Q: The target is a bacterial guanylate kinase, an enzyme that phosphorylates GMP. Its sequence is: MGKIITLSGPSGVGKTTLFYLIETKLKQEKIKLIPRYTNRPIRKGEQEGFEYHFVTHDGLLQKVLENDFIHFEKWGDYYSAIEKNILDETIKSDYDGIVLASIFGTNRLQATYHDKIVPIYMWSGRYQSLHNRECLSPFCEEIIELKSRIRKKLVDDGFSEFEKETLANEEFLEKRMIDNYLDIAAVYGKLMSGDKYYILENLHKKESDTANNFLEYINELRKR

The starting design is a 64-residue minibinder: MSEEWKKLVANFSPENAKTLESADEEEQEERVKVYKQFVKNYGKDHPDGEDFLIDLFDKIKRKR

Modelled complex:
Amino acid sequence: MGKIITLSGPSGVGKTTLFYLIETKLKQEKIKLIPRYTNRPIRKGEQEGFEYHFVTHDGLLQKVLENDFIHFEKWGDYYSAIEKNILDETIKSDYDGIVLASIFGTNRLQATYHDKIVPIYMWSGRYQSLHNRECLSPFCEEIIELKSRIRKKLVDDGFSEFEKETLANEEFLEKRMIDNYLDIAAVYGKLMSGDKYYILENLHKKESDTANNFLEYINELRKR
Amino acid sequence: MSEEWKKLVANFSPENAKTLESADEEEQEERVKVYKQFVKNYGKDHPDGEDFLIDLFDKIKRKR
Repeated sequence: MGKIITLSGPSGVGKTTLFYLIETKLKQEKIKLIPRYTNRPIRKGEQEGFEYHFVTHDGLLQKVLENDFIHFEKWGDYYSAIEKNILDETIKSDYDGIVLASIFGTNRLQATYHDKIVPIYMWSGRYQSLHNRECLSPFCEEIIELKSRIRKKLVDDGFSEFEKETLANEEFLEKRMIDNYLDIAAVYGKLMSGDKYYILENLHKKESDTANNFLEYINELRKR
Repeated sequence: MSEEWKKLVANFSPENAKTLESADEEEQEERVKVYKQFVKNYGKDHPDGEDFLIDLFDKIKRKR
């Protein structure tokens, strides 16, 4: 029976890059990506059905009325939701599924699916730095690295003209980092309570190692 | 106004509660059903639940 891997991690940590790096190996490895639903407009370079199914707000509401989602949450002005049936189908299959989820979303899925949920947290540094609360400061190397990656992504991904402006970019960055601090604090709480999150290190310029380690971990879970 | 509807409205901010109080008896019954299923699926204390429920109620009204 398949597992549902929840991939969490702060904005900028490299979750999308990981998906592109493993994309060609998914069928061979019997892994499927489970897109979330969102009413956020599709951005330049995004593919429908890869990370997300892009729907209208009314379409999202209709799917909630039809009782299609196991989980939803708000991100800024938009919602993200996880479809119930694809999780159920994946669990019954010989494939493992990967779904992007927050710590909150992971907790929600674990309440229903228990040990079928395998939580993975992607981190910009060594896993030890998550155990040290001092590394949550804005001067910590791991935090500085996240900021650098977000700035680069803003430039590379063709955000709106307002998002590209220097001052607007810094305000956008600071809002994203506030959400990241809350996310990091949440995973820290999970680690201190003894919850079993696998920490997937995504060190600077080591994205291929991260992808290999991710796939190796999934294969190791299957041998258990 | 039924006891179930009164309990539902009490879960909303004063601004939204005021808007909800204009619902007729048919709207109240339908919204209570939607609310119960929503709470079963997502919990009473979902941090994004209130705003989402208002949108759901508005959508149901548009279908009438």

Where does it sit?

A: Its third and fourth helices and their connecting loop cover a hydrophobic patch formed by the target's Leu61, Val64, Leu65 and Phe72. Polar target residues, including Asp58, Gln62, Asn67 and Lys74, line the rim. All structures and binding effects discussed here are computed, with nothing measured.

Q: Each variant is built on the running best and compared with it, beginning with the starting design. What does V34F, in the binder's third helix, do?

A: It gives a poorer predicted binder. Phenylalanine rests on target Leu65 just as valine does, so the larger ring finds no new partner. Elsewhere, binder Asp55 loses its hydrogen bond to target His57, and binder Lys59 its salt bridge to target Asp58.

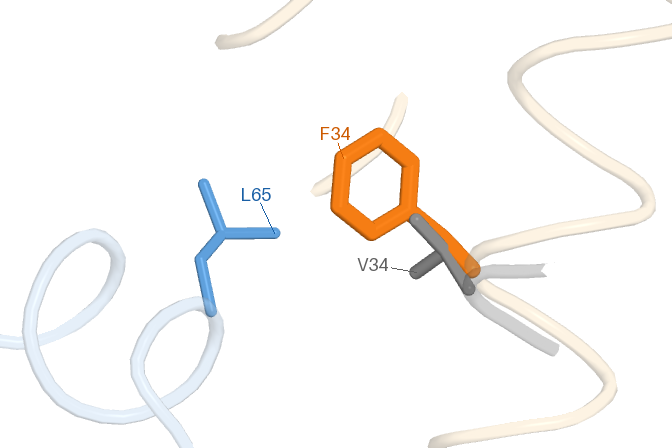
V34F beside target Leu65, with the old side chain gray, the new one orange and target residues blue. Here and below, any dashes link polar atoms that lie close in one sampled model; the description keeps to bonds found in a majority of the models.

Q: What about D48Q, in the loop?

A: This variant ranks lower. Glutamine keeps aspartate's hydrogen bond to the backbone of target Lys74 and also reaches target Glu73. However, binder Asp51 loses its salt bridge to that lysine, which may outweigh the added contact.

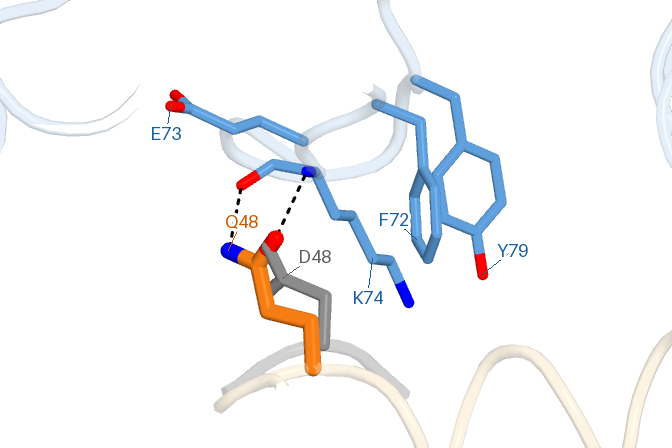
D48Q with target Phe72, Glu73, Lys74 and Tyr79.

Q: How does Y42R/D48T fare?

A: The pair is predicted to be severely damaging. Binder Tyr42, in the third helix, lies along the target from Phe69 to Phe72, whereas arginine only grazes His71 and Phe72. Threonine gives up the hold on target Lys74, and binder His46 leaves target Phe72. Either swap could be responsible.

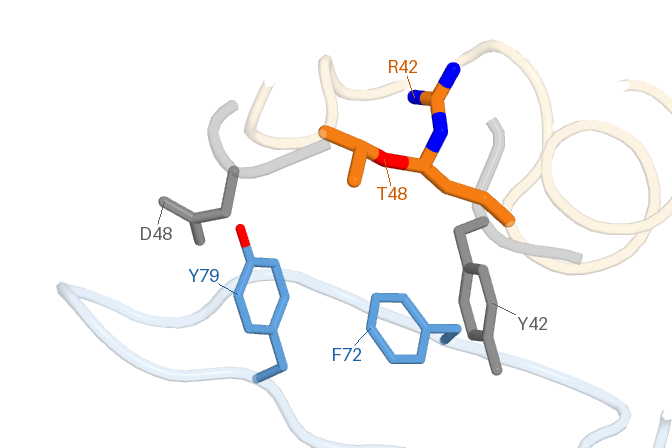
Y42R/D48T near target Phe72 and Tyr79, with the old binder overlaid on the new pose.

Q: And H46G, in the loop?

A: It is predicted to be tolerated, ranking about level, and is not kept. Histidine touches target Phe72 and Phe104 and hydrogen-bonds to the Phe72 backbone, while glycine makes no lasting contact. Binder Phe38 gains target Val64, but the loop's hold on target Lys74 loosens, so the contacts don't readily explain the tie.

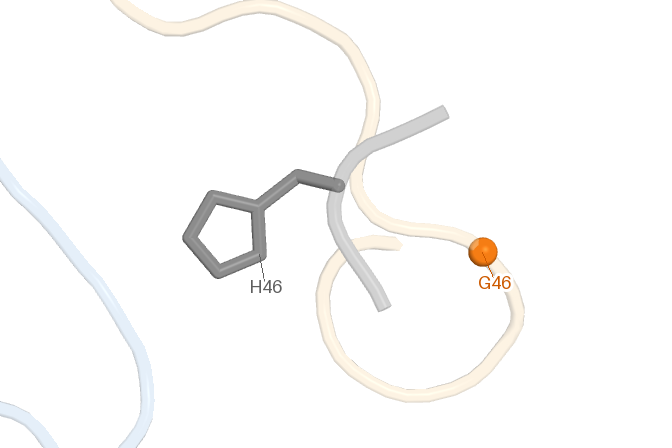
H46G, with the old binder overlaid on the new pose and no target residue near enough to draw.

Q: What happens with K59H, in the fourth helix?

A: The result is a better predicted binder and becomes the running best. Lysine stretches across target Asp58, Leu61, Gln62 and Leu65, with a salt bridge to Asp58. Histidine gives up that bridge and Leu65, but hydrogen-bonds to Asp58 and Gln62 while still covering Leu61. A compact polar ring may suit this border between hydrophobic and polar surface.

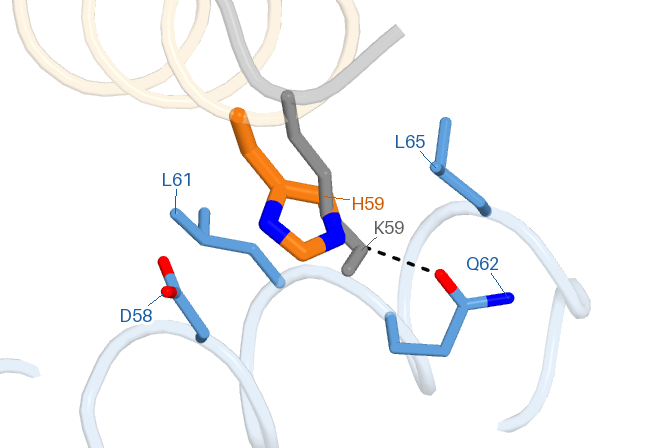
K59H with target Asp58, Leu61, Gln62 and Leu65.

Q: What does H59W do at the same position?

A: It ranks lower. Tryptophan reaches target Leu65 and keeps the hydrogen bond to Asp58, but loses the one to Gln62. Binder Tyr42 also slips off target Phe69 and His71, and binder Asp48 approaches the like-charged target Glu73. The bulkier ring may disturb how the binder sits.

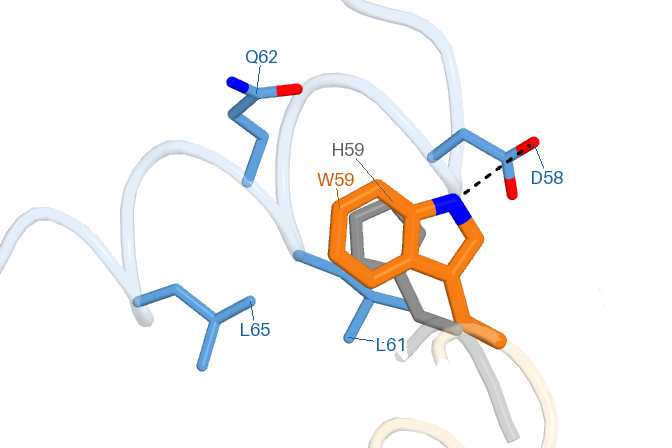
H59W with target Asp58, Leu61, Gln62 and Leu65.

Q: How about D48P/G49E/R62F?

A: Together they make a poorer predicted binder. Proline drops the loop's hydrogen bond to target Lys74, although the new glutamate, at the start of the fourth helix, touches that lysine. Phenylalanine finds no stable partner in place of arginine's salt bridge to target Asp58. Losing polar links at both rims is a plausible cause.

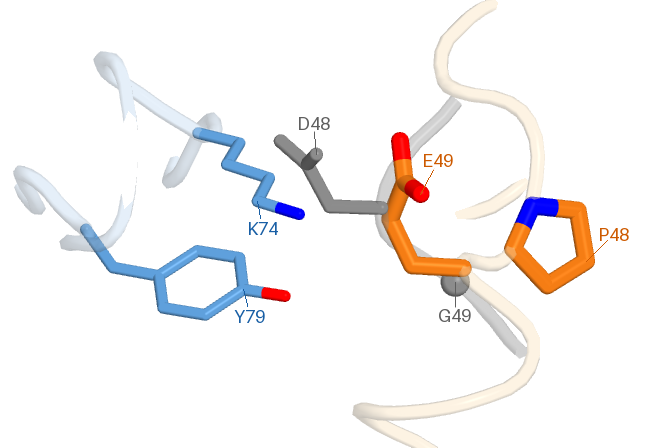
D48P and G49E near target Lys74 and Tyr79, with the old binder overlaid on the new pose.

Q: Where does P47T/L56H/K63Y land?

A: It ranks far lower, and the pose shifts. Binder Leu56, in the fourth helix, sits on target Leu61, Val64 and Leu65; histidine leaves the latter two and hydrogen-bonds to target Asn39. Threonine keeps proline's contact with target Phe104, while tyrosine loses lysine's bond to target Gln62. A polar group on the hydrophobic patch is suspect, but its effect isn't isolated.

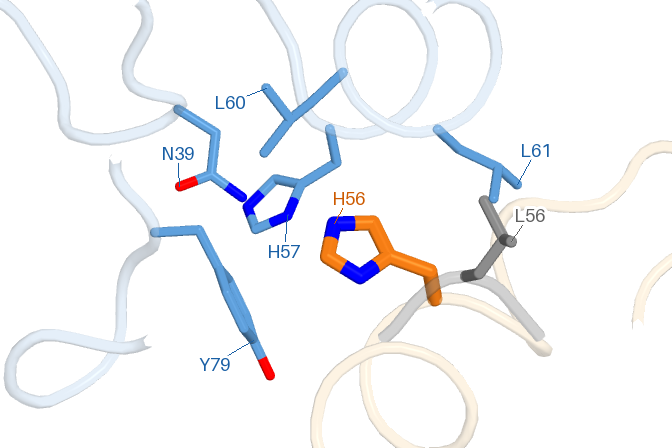
L56H with target Asn39, His57, Leu61 and Tyr79, with the old binder overlaid on the new pose.

Q: And D55N/L56V/K63R, all in the fourth helix?

A: These swaps are predicted to be damaging. Asparagine preserves aspartate's contacts with target His57, Leu61 and Tyr79, and arginine preserves the bond to target Gln62. Valine, shorter than leucine, reaches target Leu65 but no longer Leu61 or Val64. Thinner coverage of the patch is the likeliest explanation.

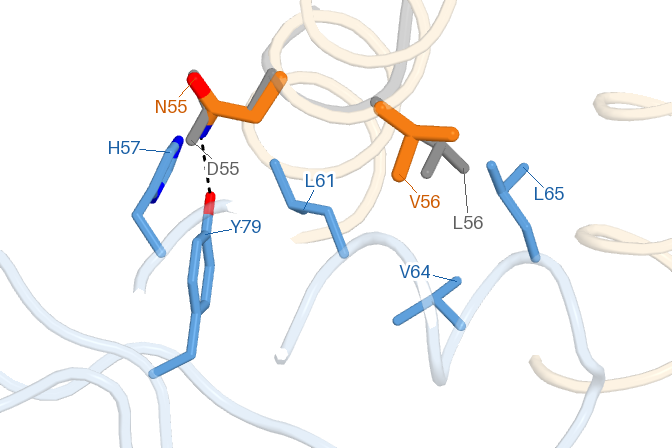
D55N and L56V with target His57, Leu61, Val64, Leu65 and Tyr79.

Q: What comes of Y42F/D51E?

A: This variant ranks higher and takes over as the running best. Without tyrosine's hydroxyl, phenylalanine loses a hydrogen bond to the backbone of target Phe69 but keeps the packing from there to Phe72, suggesting that the ring matters more. In the fourth helix, the longer glutamate retains the salt bridge to target Lys74 and also lies against it. Neither swap can be credited alone.

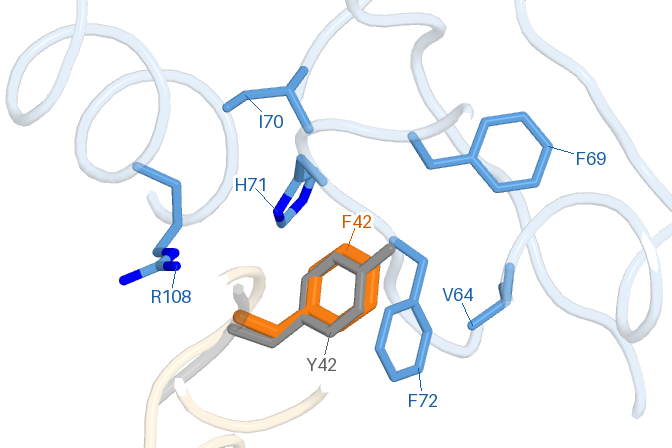
Y42F with target Val64, Phe69, Ile70, His71, Phe72 and Arg108.

Q: What does N41K, in the third helix, do?

A: It yields a poorer predicted binder. Asparagine hydrogen-bonds to target Asn67, whereas lysine keeps only the backbone link to target Arg108. In this setting the longer, charged side chain seems to give up a partner without finding another.

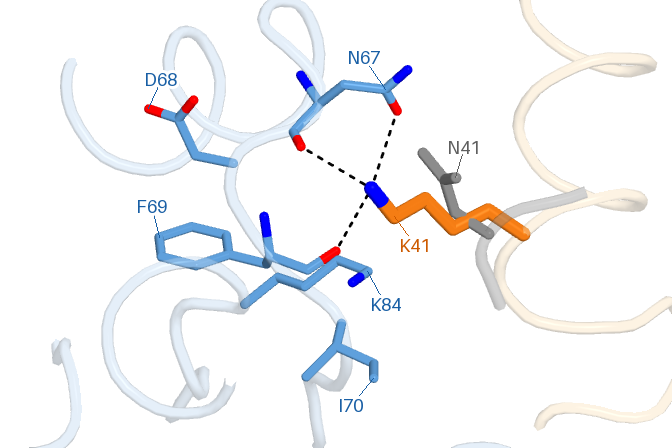
N41K with target Asn67, Asp68, Phe69, Ile70 and Lys84.

Q: How does H59Q fare?

A: It ranks much lower. Glutamine still touches target Asp58 and Leu61 but lacks histidine's hydrogen bond to Gln62. That fits a preference for a small ring making this bond, although so modest a change in contacts hardly explains so large a drop.

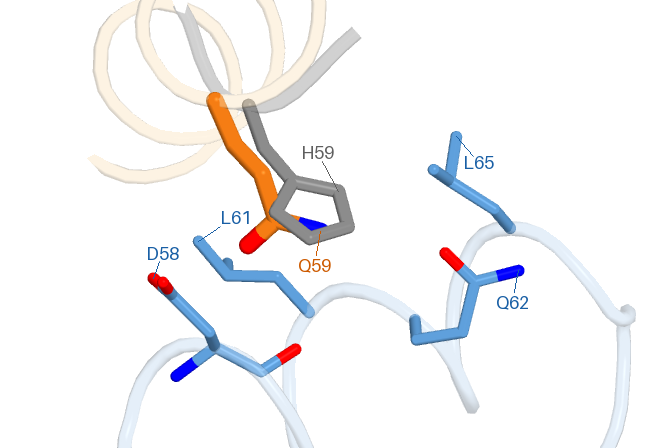
H59Q with target Asp58, Leu61, Gln62 and Leu65.

Q: What about P47A, in the loop?

A: The ranking is essentially unchanged, so the running best keeps proline. Alanine loses proline's contact with target Phe104. As with H46G, touching that outlying ring appears dispensable.

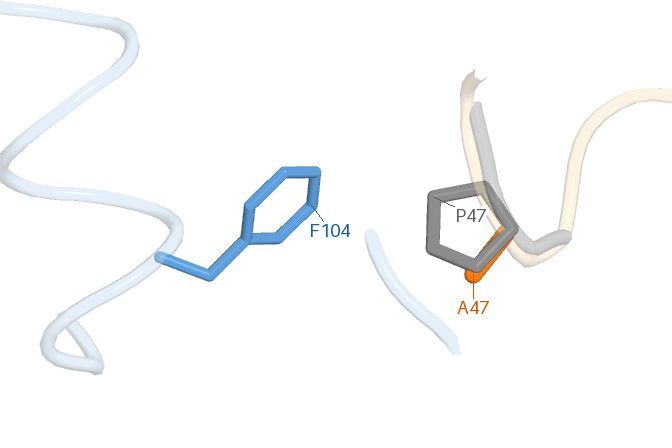
P47A beside target Phe104.

Q: And F42L/D48E/I60A?

A: The combination is a far poorer predicted binder, with no reliable pose from which to read contacts. It removes the aromatic ring beside target Phe72, lengthens the acid at target Lys74 and trims the fourth-helix isoleucine that rests on target Leu65. Lost hydrophobic packing may be the cause.

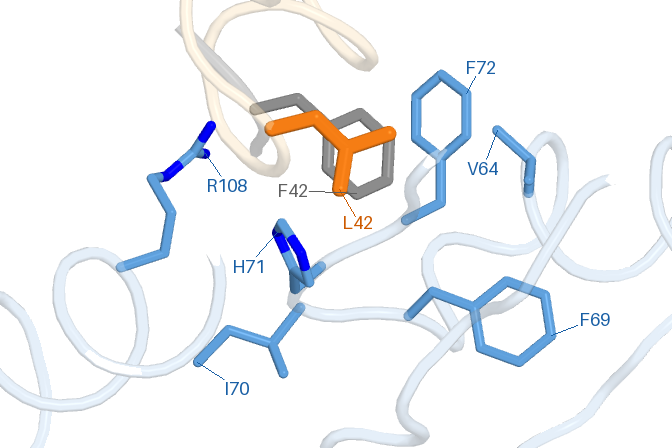
F42L with target Val64, Phe69, Ile70, His71, Phe72 and Arg108.

Q: What happens with E51N/D55M/I60W?

A: These fourth-helix swaps are predicted to be highly damaging, and the binder's placement becomes uncertain. Asparagine lacks the charge for glutamate's salt bridge to target Lys74, methionine is ill suited to aspartate's hydrogen bond with target His57, and tryptophan adds bulk where isoleucine meets target Leu65. Their effects can't be separated.

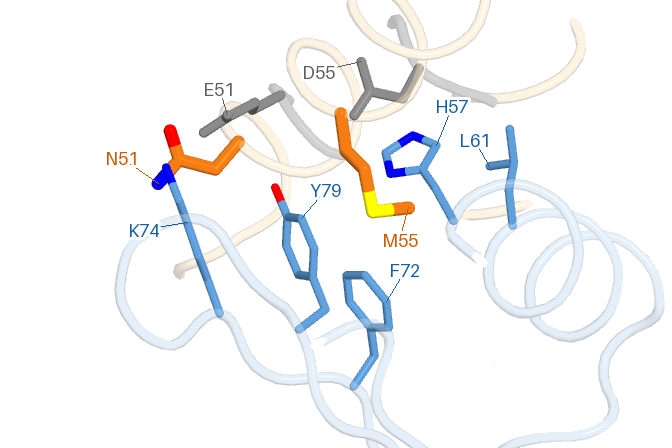
D55M and E51N with target His57, Leu61, Phe72, Lys74 and Tyr79.

Q: How about N41L/G43S/E51I?

A: This variant ranks far lower and has no trustworthy pose. Hydrophobic side chains replace the binder's polar partners for target Asn67 and Lys74, and serine may restrict the loop where glycine skims target Arg108. Both variants that remove the acid at position 51 rank poorly, though each carries other swaps.

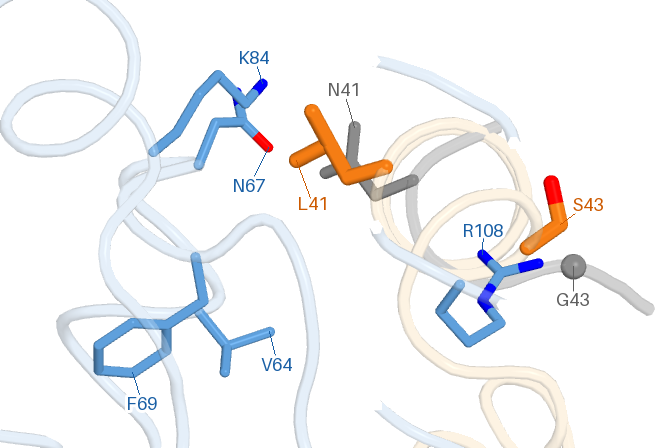
N41L and G43S with target Val64, Asn67, Phe69, Lys84 and Arg108, with the variant overlaid on the earlier design's pose.

Q: What does F42N/H59Y give?

A: It gives a poorer predicted binder. Asparagine touches target Phe72 and hydrogen-bonds to its backbone, but abandons phenylalanine's packing on Phe69, Ile70 and His71. Tyrosine keeps histidine's bond to target Gln62 and extends to Leu65. The missing ring at position 42 looks the likelier cause, though tyrosine's bulk could contribute.

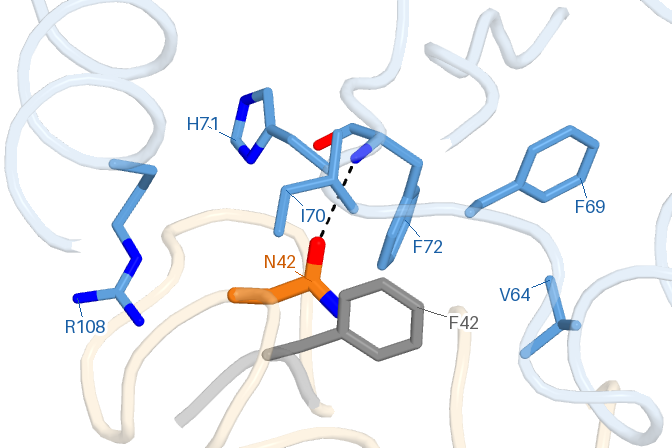
F42N with target Val64, Phe69, Ile70, His71, Phe72 and Arg108.

Q: And Q37K/N41K/L56F?

A: The set is predicted to be advantageous and becomes the running best. In the third helix, binder Lys37 trades glutamine's contact with target Asn67 for packing on Leu65 and a salt bridge to Glu66. Binder Lys41 now hydrogen-bonds to the backbone of target Val64, Leu65 and Asn67, where a helix ends and exposed carbonyls can suit a positive charge. Binder Phe56 covers target Leu61 and Leu65, giving up leucine's contact with Val64, and binder Phe38 and Phe52 also reach Leu65. Since N41K alone ranks lower, its fit seems to depend on the accompanying swaps.

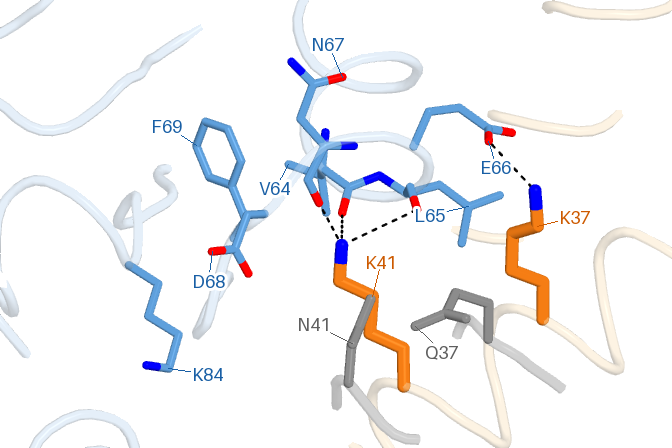
N41K and Q37K with target Val64, Leu65, Glu66, Asn67, Asp68 and Phe69.

Q: Which design is best overall?

A: That last variant, carrying Q37K/N41K/Y42F/D51E/L56F/K59H. It ranks far above the starting design, and its interface is predicted with confidence. Its sequence is: MSEEWKKLVANFSPENAKTLESADEEEQEERVKVYKKFVKKFGKDHPDGEEFLIDFFDHIKRKR

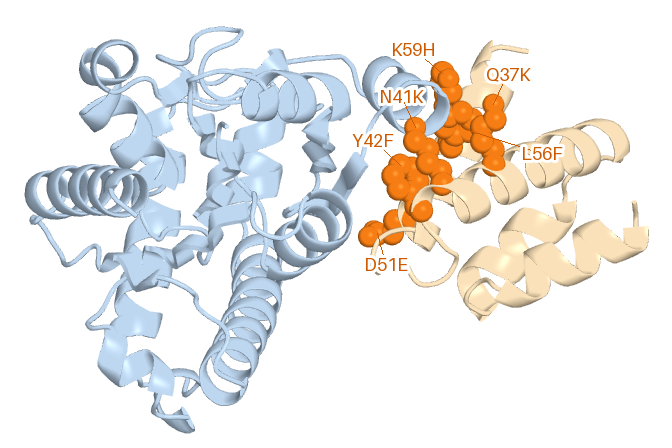
The final complex, with the target pale blue, the binder pale orange and side chains that differ from the start as orange spheres.

Q: What does this target want from a binder?

A: The predictions favor a hydrophobic center, with phenylalanines at binder positions 38, 42, 52 and 56 covering target Leu61, Val64, Leu65 and Phe72, and Val34 at the edge.

Around it, they favor matched polar partners. On the binder, Asp48 and an acid at 51 hold target Lys74, Asp55 meets target His57 and Tyr79, and Arg62 pairs with target Asp58. Histidine at 59, beside target Asp58 and Gln62, is the only swap predicted to help on its own. Lysines at 37 and 41 suit target Glu66 and the neighboring backbone, with support only in combination with Phe56. Binder positions 46 and 47 are more forgiving.

The predictions argue against phenylalanine at 34, glutamine at 48, and tryptophan or glutamine at 59. Less certainly, because the evidence comes from combined swaps, they disfavor a nonaromatic residue at 42, a small or polar one at 56, and loss of the negative charge at 51.